Student: The target is a PepSY domain-containing protein from Latilactobacillus: MKKSPLLIGLLTIALLAGCSNQQAKQTASTKKATTVKQQTPTKLQPKVSLEKARELFKQQYPNADISELQLKKQLNKTVYHLTGLSDTEELEMQIDSQTGDISHLTKETLDTDEQHGVARQKERFDFKSLMTLEAAQKKAQHYFDGDVLEATLEKDDGVVYWEIEGHQKHQKMQVKIDATTGEVVDTELDD

The starting minibinder is: MARRRLVIEYDEDDDYEVLRDLLWRFERYYRQAVESGSPDSFAKLERTHRRLVRLLAIIARRRRR

The predicted pose of the binder on its target:
């Protein structure tokens, strides 16, 4: 009166022998399609969108403009690091990209020559004219095989750049992209 | 005349994480200054350097207690 399920399992295996001919045919065809689809490494996939992160920053600091935005993997989290400028202060906040939890708020008074909106105006972004995080990651992934680790949006000398970092074997690849034109302007392989 | 101050809202157990993030940011601006030589990159580097020094002073005071 015991072990009857095991005998039924064996009979099922015998019937699978016939199905194996069908599965072998499908497996060969599926392998071709699967092989074509298995070429994409993992991107940063925040649940909190970049647009929502910008809204949270504006709610926290209504008199400031973002001057740097970074999304990076930290331990078991992916976190936004936002930096902004008011007319008088540099402001920071972090946002957990999965939960929306806000942390690490800082304010610091700007030096005299940076005040009256001087630094704020120089360093702020026009996000409307910029390529998306998804587009920047897609462009950068042509240059490395592994996962995206970090994406940084920042301005230098009037030009806004995406800098995307990802795994390249045992090293890291950094890809710098003009965020307005989509042109890759630099690549660097680091240890 | 506005007073210069740094206001930090995080647990002091996070001091070294915050310091590390700031060092990373300093290094990024340092690279930009070397690569482009732009006045903007030097201004950001100098601002970040001052923040770094101030944060280290805060951490050092906490460690002396």
């Amino acid at each position: 009166m015991k072990k009857s399920p095991l005998l039924i399992g064996l009979l099922t295996i015998a019937l699978l022998a016939g199905c194996s001919n069908q599965q072998a045919k499908q497996t060969a065809s599926t392998k071709k399609a699967t092989t074509v689809k298995q070429q994409t490494p993992t991107k940063l996939q925040p649940k909190v969108s970049l647009e929502k992160a910008r809204e949270l920053f504006k709610q926290q600091y209504p008199n400031a403009d973002i001057s740097e935005l970074q999304l990076k993997k930290q331990l078991n989290k992916t976190v936004y690091h936002l930096t902004g400028l008011s007319d008088t202060e540099e402001l920071e906040m972090q946002i957990d990209s999965q939960t929306g939890d806000i942390s690490h708020l800082t304010k610091e008074t700007l030096d005299t020559d940076e005040q009256h909106g001087v630094a704020r105006q120089k360093e702020r972004f026009d996000f409307k004219s910029l390529m998306t995080l998804e587009a920047a990651q897609k462009k950068a992934q042509h240059y490395f095989d592994g996962d995206v680790l970090e994406a940084t949006l920042e301005k230098d000398d009037g030009v806004v750049y995406w800098e995307i970092e990802g795994h390249q074997k045992h090293q890291k690849m950094q890809v710098k992209i003009d965020a307005t034109t989509g042109e890759v302007v630099d690549t660097e392989l680091d240890d | 005349m506005a007073r210069r101050r740094l206001v930090i809202e995080y647990d002091e157990d996070d001091d070294y994480e915050v310091l590390r993030d700031l060092l990373w940011r300093f290094e990024r601006y340092y690279r930009q200054a070397v690569e482009s030589g732009s006045p903007d990159s030097f201004a950001k580097l100098e601002r970040t350097h001052r923040r770094l020094v101030r944060l280290l002073a805060i951490i050092a005071r906490r460690r002396r207690r």

Tutor: All structures and binding outcomes here are computational estimates, and none has been measured.

Student: What does I8Q/V18L/E35Q do to the binder?

Tutor: Predicted binding is essentially unchanged, so the starting design remains the baseline. In the first helix, Q35 replaces an acid near target D186 and E188 and hydrogen-bonds to E188. However, L18 loses V18's contact with target H104, Q8 finds no steady partner, and the pose shifts. Gains and losses may cancel.

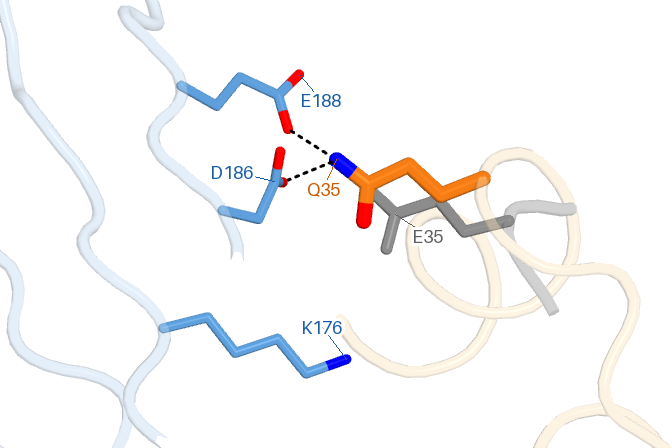
E35Q is shown with target K176, D186 and E188, with the old side chain gray, the new one orange and the target's residues blue. Only one of the repeated predictions is pictured each time, with dashes for its possible hydrogen bonds; a bond that most other predictions lack is treated as absent in the text.

Student: What about R5K/V7A/R28D?

Tutor: It is predicted to weaken binding greatly, and no reliable pose emerges. Binder R5 and V7 paired their backbones with target T109 and K107, while R28 formed salt bridges with target E68 and E154. An aspartate facing those acids plausibly repels them, though the mutations aren't separated.

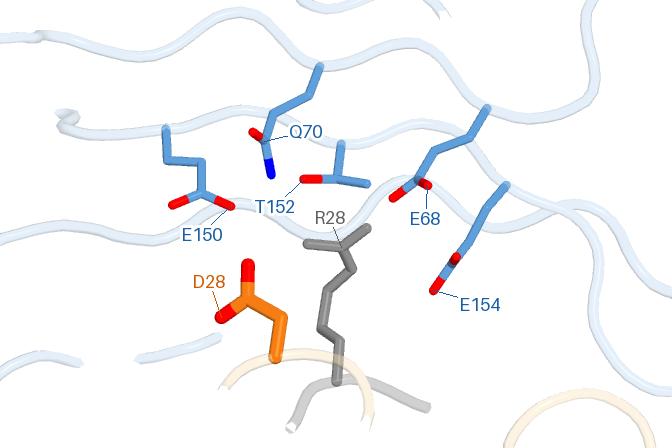
R28D is shown with target E68, Q70, E150, T152 and E154.

Student: And E9R/Q32K/R51L?

Tutor: This mutant underperforms badly in silico, again without a trustworthy pose. Binder E9 paired with target L105, and Q32 hydrogen-bonded to target E154. R51, in the second helix, bridged target E90, E92 and E108, so leucine there may leave an acidic cluster without its counter-charge.

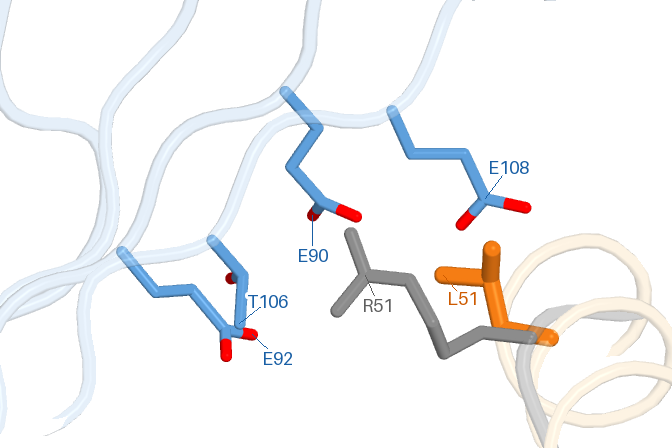
R51L, laid onto the earlier pose, is shown with target E90, E92, T106 and E108.

Student: How does V7T/E9D fare?

Tutor: It is expected to help, and becomes the baseline. Both positions lie in the binder's strand and keep their backbone pairing with target K107 and L105. The shorter D9 adds hydrogen bonds to the backbone of target H104 and L105, while threonine retains valine's strand-friendly branching. Either could contribute.

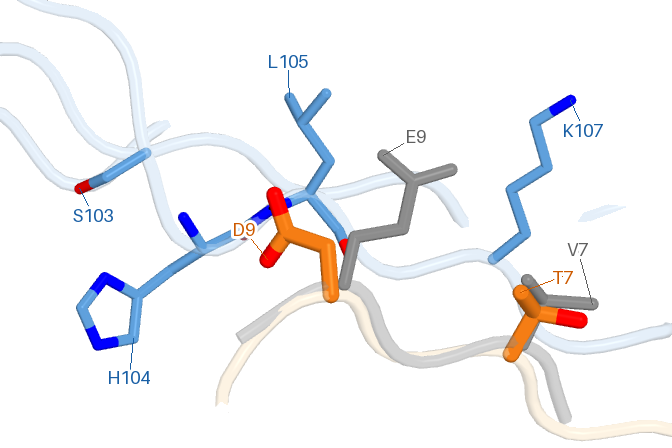
E9D and V7T are shown with target S103, H104, L105 and K107.

Student: What happens with R4Q/D9E/E35S?

Tutor: The mutant is predicted to diminish binding. Restoring binder E9 removes the extra hydrogen bonds D9 made. Q4 trades a hydrogen bond to target T109's backbone for one to D111, and neighboring R5 also loses a bond to T109. S35 has no steady partner, so I suspect the strand and its adjoining loop.

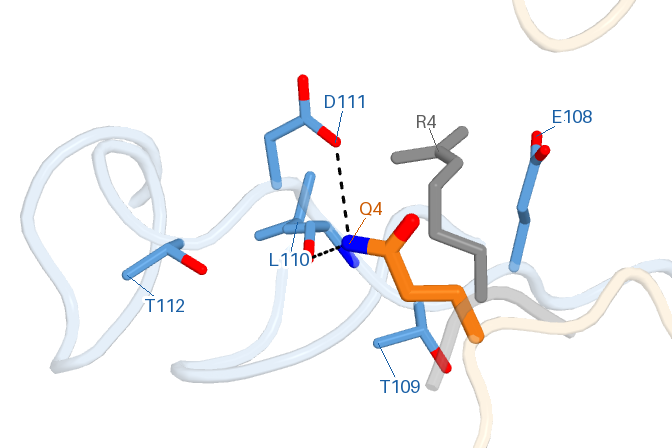
R4Q is shown with target E108, T109, L110, D111 and T112.

Student: And R28M/E35R?

Tutor: That is expected to hurt severely. Binder R35 gains salt bridges with target E163, D186 and E188, but uncharged M28 gives up those with E68 and E154. The new pairs apparently cannot make up for what is lost.

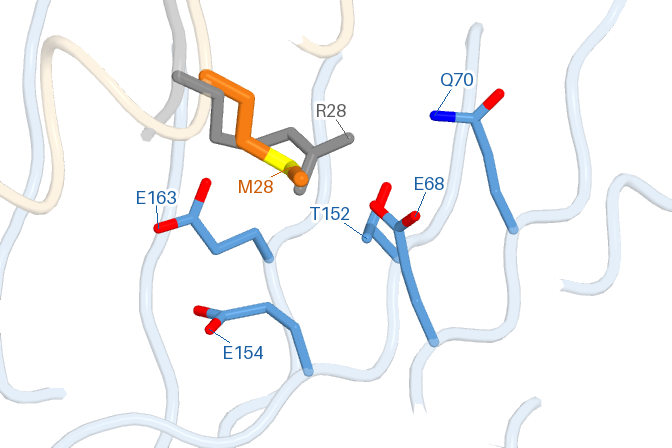
R28M is shown with target E68, Q70, T152, E154 and E163.

Student: What does Y29L do alone?

Tutor: It outperforms the baseline in silico and replaces it. This first-helix position loses its hydrogen bond to target E68, and leucine only grazes E68 and E154. Elsewhere, binder T7, I8 and Y10 settle against target K107 or T106, although D9 loses its extra hydrogen bonds. Removing the bulky ring may let the binder seat better.

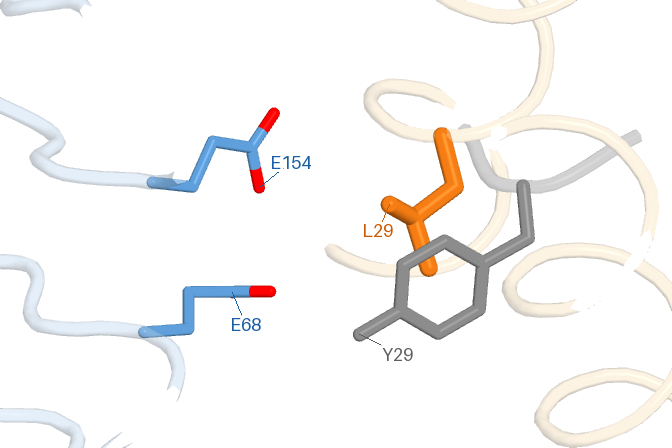
Y29L is shown with target E68 and E154.

Student: Then L29M?

Tutor: It is predicted to weaken binding, so leucine stays. Both residues only brush target E68 and E154, so the contacts don't explain the difference. Perhaps compact leucine supports the helix's position better than flexible methionine or bulky tyrosine.

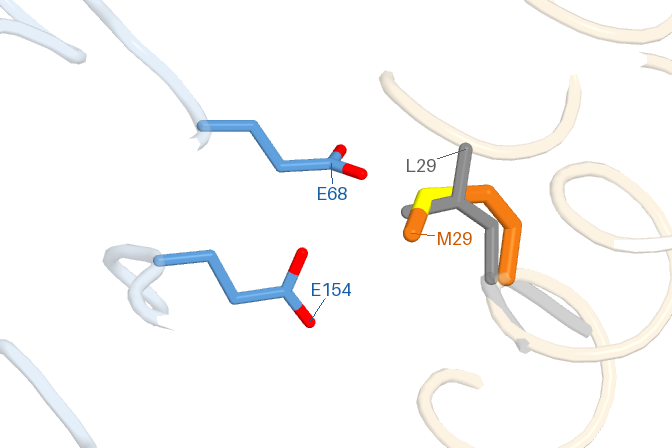
L29M is shown with target E68 and E154.

Student: What about Y10V/D14E?

Tutor: The pair is expected to hurt. In the loop after the binder's strand, Y10 rested against target H104 and T106, and D14 hydrogen-bonded to H104. Small V10 reaches neither, and E14 hardly meets H104. Binder R5 also loses its backbone pairing with target T109, suggesting that this loop steadies the strand.

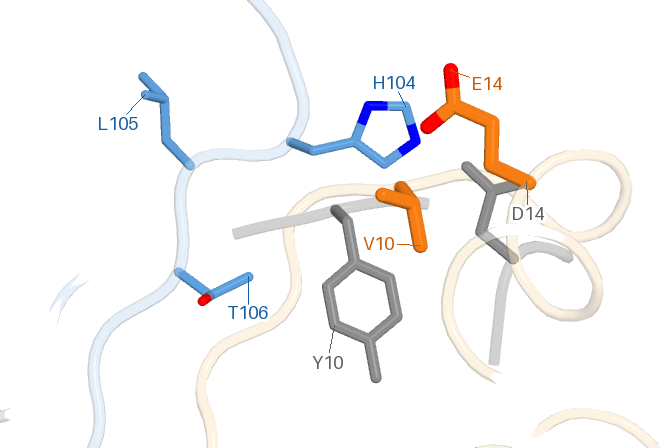
Y10V and D14E are shown with target H104, L105 and T106.

Student: And D14E/D21N/K44R?

Tutor: A large drop in binding is predicted. Binder E14 loses target H104, and N21 loses the hydrogen bond to target Q94. R44 adds a salt bridge with target D156, but the pose shifts and backbone pairing with target K107 and T109 disappears. Losing that strand alignment probably outweighs the added bridge.

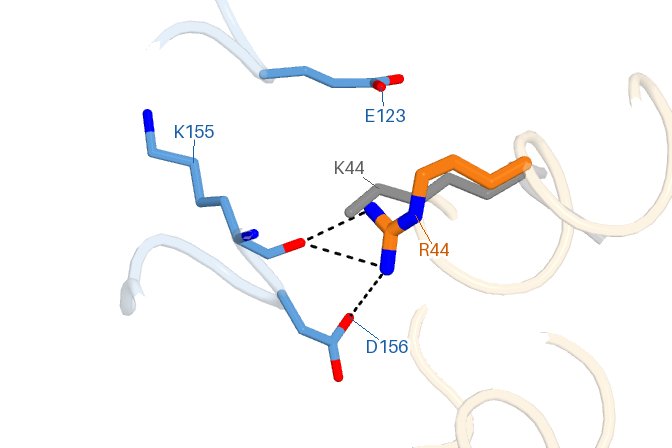
K44R is shown with target E123, K155 and D156.

Student: What does E35R do by itself?

Tutor: It makes no appreciable difference in silico and isn't kept. Binder R35 replaces repulsion near target D186 and E188 with salt bridges to them and E163. Charge pairs at an interface's edge may gain little over contact with water. This also points toward R28M as the problem in R28M/E35R, though the baseline differed.

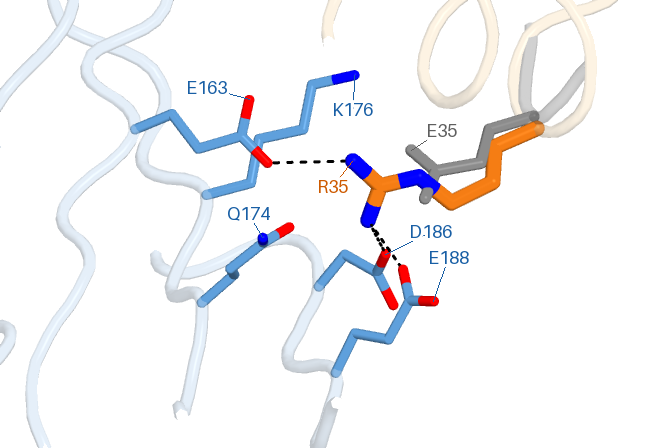
E35R is shown with target E163, Q174, K176, D186 and E188.

Student: How about E35R/D40Q/R54E?

Tutor: This mutant is predicted to boost binding and becomes the baseline. Binder R35 bridges target E163 and E188. At the start of the second helix, Q40 gives up a salt bridge with target K122 but removes a negative charge near D157 and hydrogen-bonds to its backbone. E54 loses the bridge to target E108. Since E35R alone was neutral, the gain seems to need at least one of the other mutations.

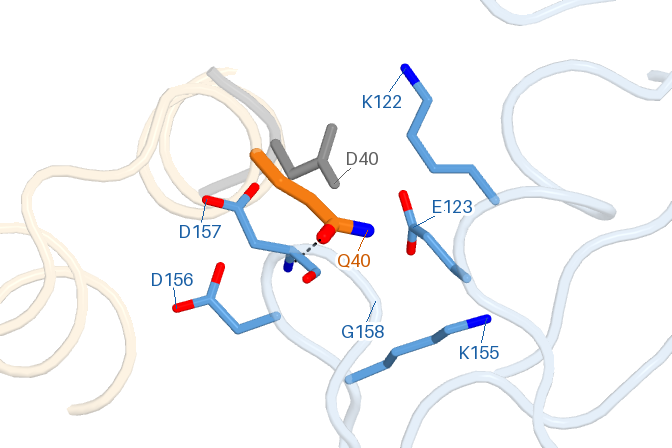
D40Q is shown with target K122, E123, K155, D156, D157 and G158.

Student: What comes of I8V/R31H/R50E?

Tutor: Predicted binding holds level, and the baseline stands. Binder V8 still touches target T106, but H31 loses the salt bridge with target D190. E50 loses those with target D111 and E114 and puts a like charge near D111. These arginines appear to be dispensable, at least in this combination.

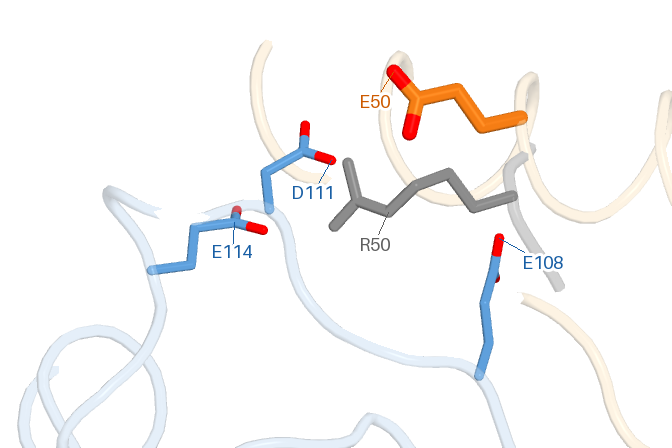
R50E is shown with target E108, D111 and E114.

Student: And L6I/R31K/S36D?

Tutor: It underperforms by a wide margin in silico. Binder K31 keeps the bridge to target D190. D36 replaces a hydrogen bond to target D156 with repulsion, despite pairing with K176. I6 adds contact with target T106, yet neighboring R5 lets go of target T109 and D111. Either the charge clash or the disturbed strand could be responsible.

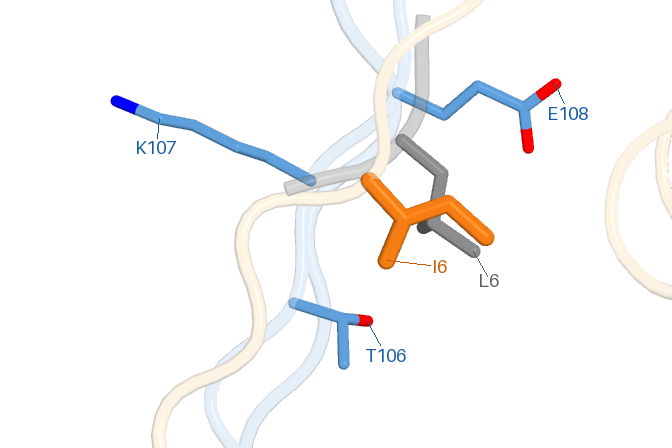
L6I is shown with target T106, K107 and E108, with the old binder laid onto the new pose.

Student: What about D9I/Q40E/K44R?

Tutor: It is predicted to diminish binding. Binder I9 keeps the backbone pairing with target L105, and R44 trades a bridge with target E154 for one with D156. E40 brings negative charge back beside target D156 and D157, a plausible cost, though no mutation is isolated.

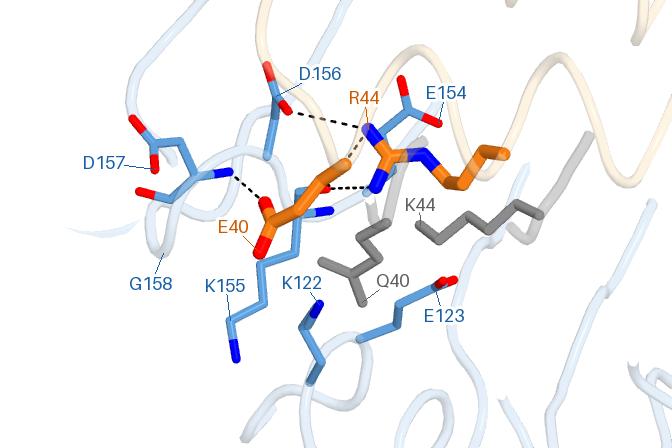
Q40E and K44R are shown with target K122, E123, E154, K155, D156, D157 and G158.

Student: Does Q32L change anything?

Tutor: It is expected neither to help nor to hurt, so glutamine stays. This first-helix position loses hydrogen bonds to target E154 and E163 and leans against D156 instead. The new packing may compensate, or those bonds may be worth little.

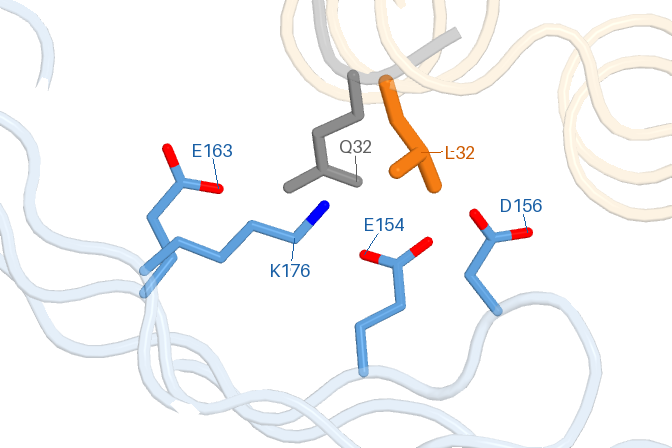
Q32L is shown with target E154, D156, E163 and K176.

Student: And L6Y?

Tutor: The mutant underperforms in silico. Binder Y6 touches target T106 as well as E108, but R5 loses its salt bridge with target D111 and a hydrogen bond to T109. As with isoleucine, a different shape here coincides with a looser R5, suggesting that leucine fits this end of the strand better.

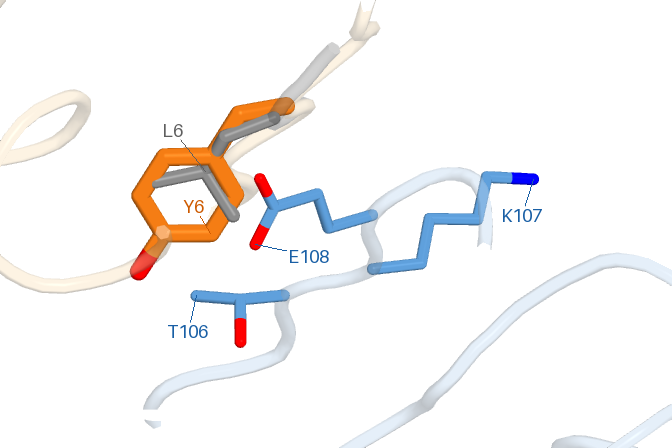
L6Y is shown with target T106, K107 and E108.

Student: What does Q32N do?

Tutor: Predicted binding stays about the same, and the baseline is retained. The shorter amide keeps the hydrogen bond to target E154 but no longer reaches E163. Together with Q32L, this suggests a tolerant position.

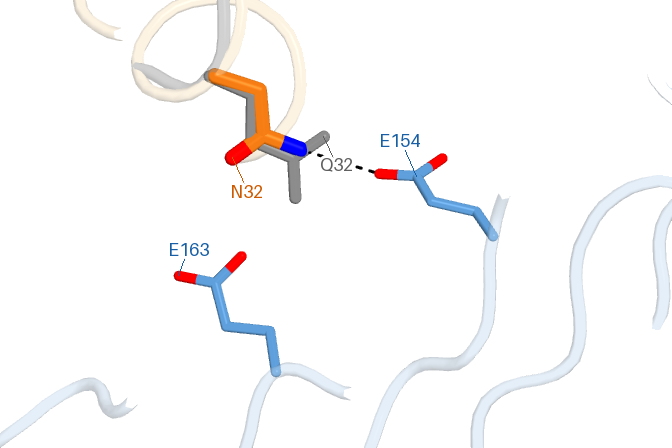
Q32N is shown with target E154 and E163, with the old binder laid onto the new pose.

Student: Which design is best overall?

Tutor: The one carrying V7T/E9D/Y29L/E35R/D40Q/R54E, which far outperforms the start in silico and has a confidently predicted interface: MARRRLTIDYDEDDDYEVLRDLLWRFERLYRQAVRSGSPQSFAKLERTHRRLVELLAIIARRRRR

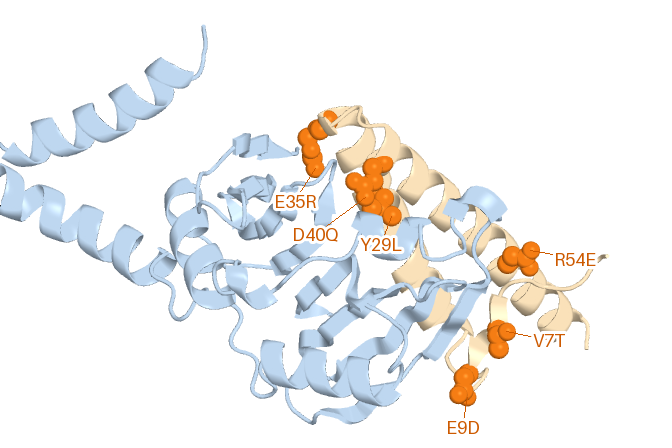
The final complex is shown with the target pale blue, the binder pale orange and the side chains that differ from the start as orange spheres.

Student: So what does this target want from a binder?

Tutor: The predictions favor a strand paired with target L105, K107 and T109, beside helices that present positive charge to a very acidic surface. Along the binder's strand they favor L6, and T7 together with D9, with aromatic Y10 and short, acidic D14 holding target H104.

On the binder's helices, the main anchors appear to be R28, facing target E68 and E154, and R51, facing E90, E92 and E108, though neither was changed alone. R25 and R47 also bridge target acids but were never varied. Leucine is favored at binder position 29, and neutral polar residues at 36 and 40. Positions 31, 32, 35 and 50 seem more forgiving.

The predictions argue against removing the anchoring arginines, placing acids beside target D156 and D157, or loosening the strand pairing. An extra salt bridge is no guarantee of better predicted binding.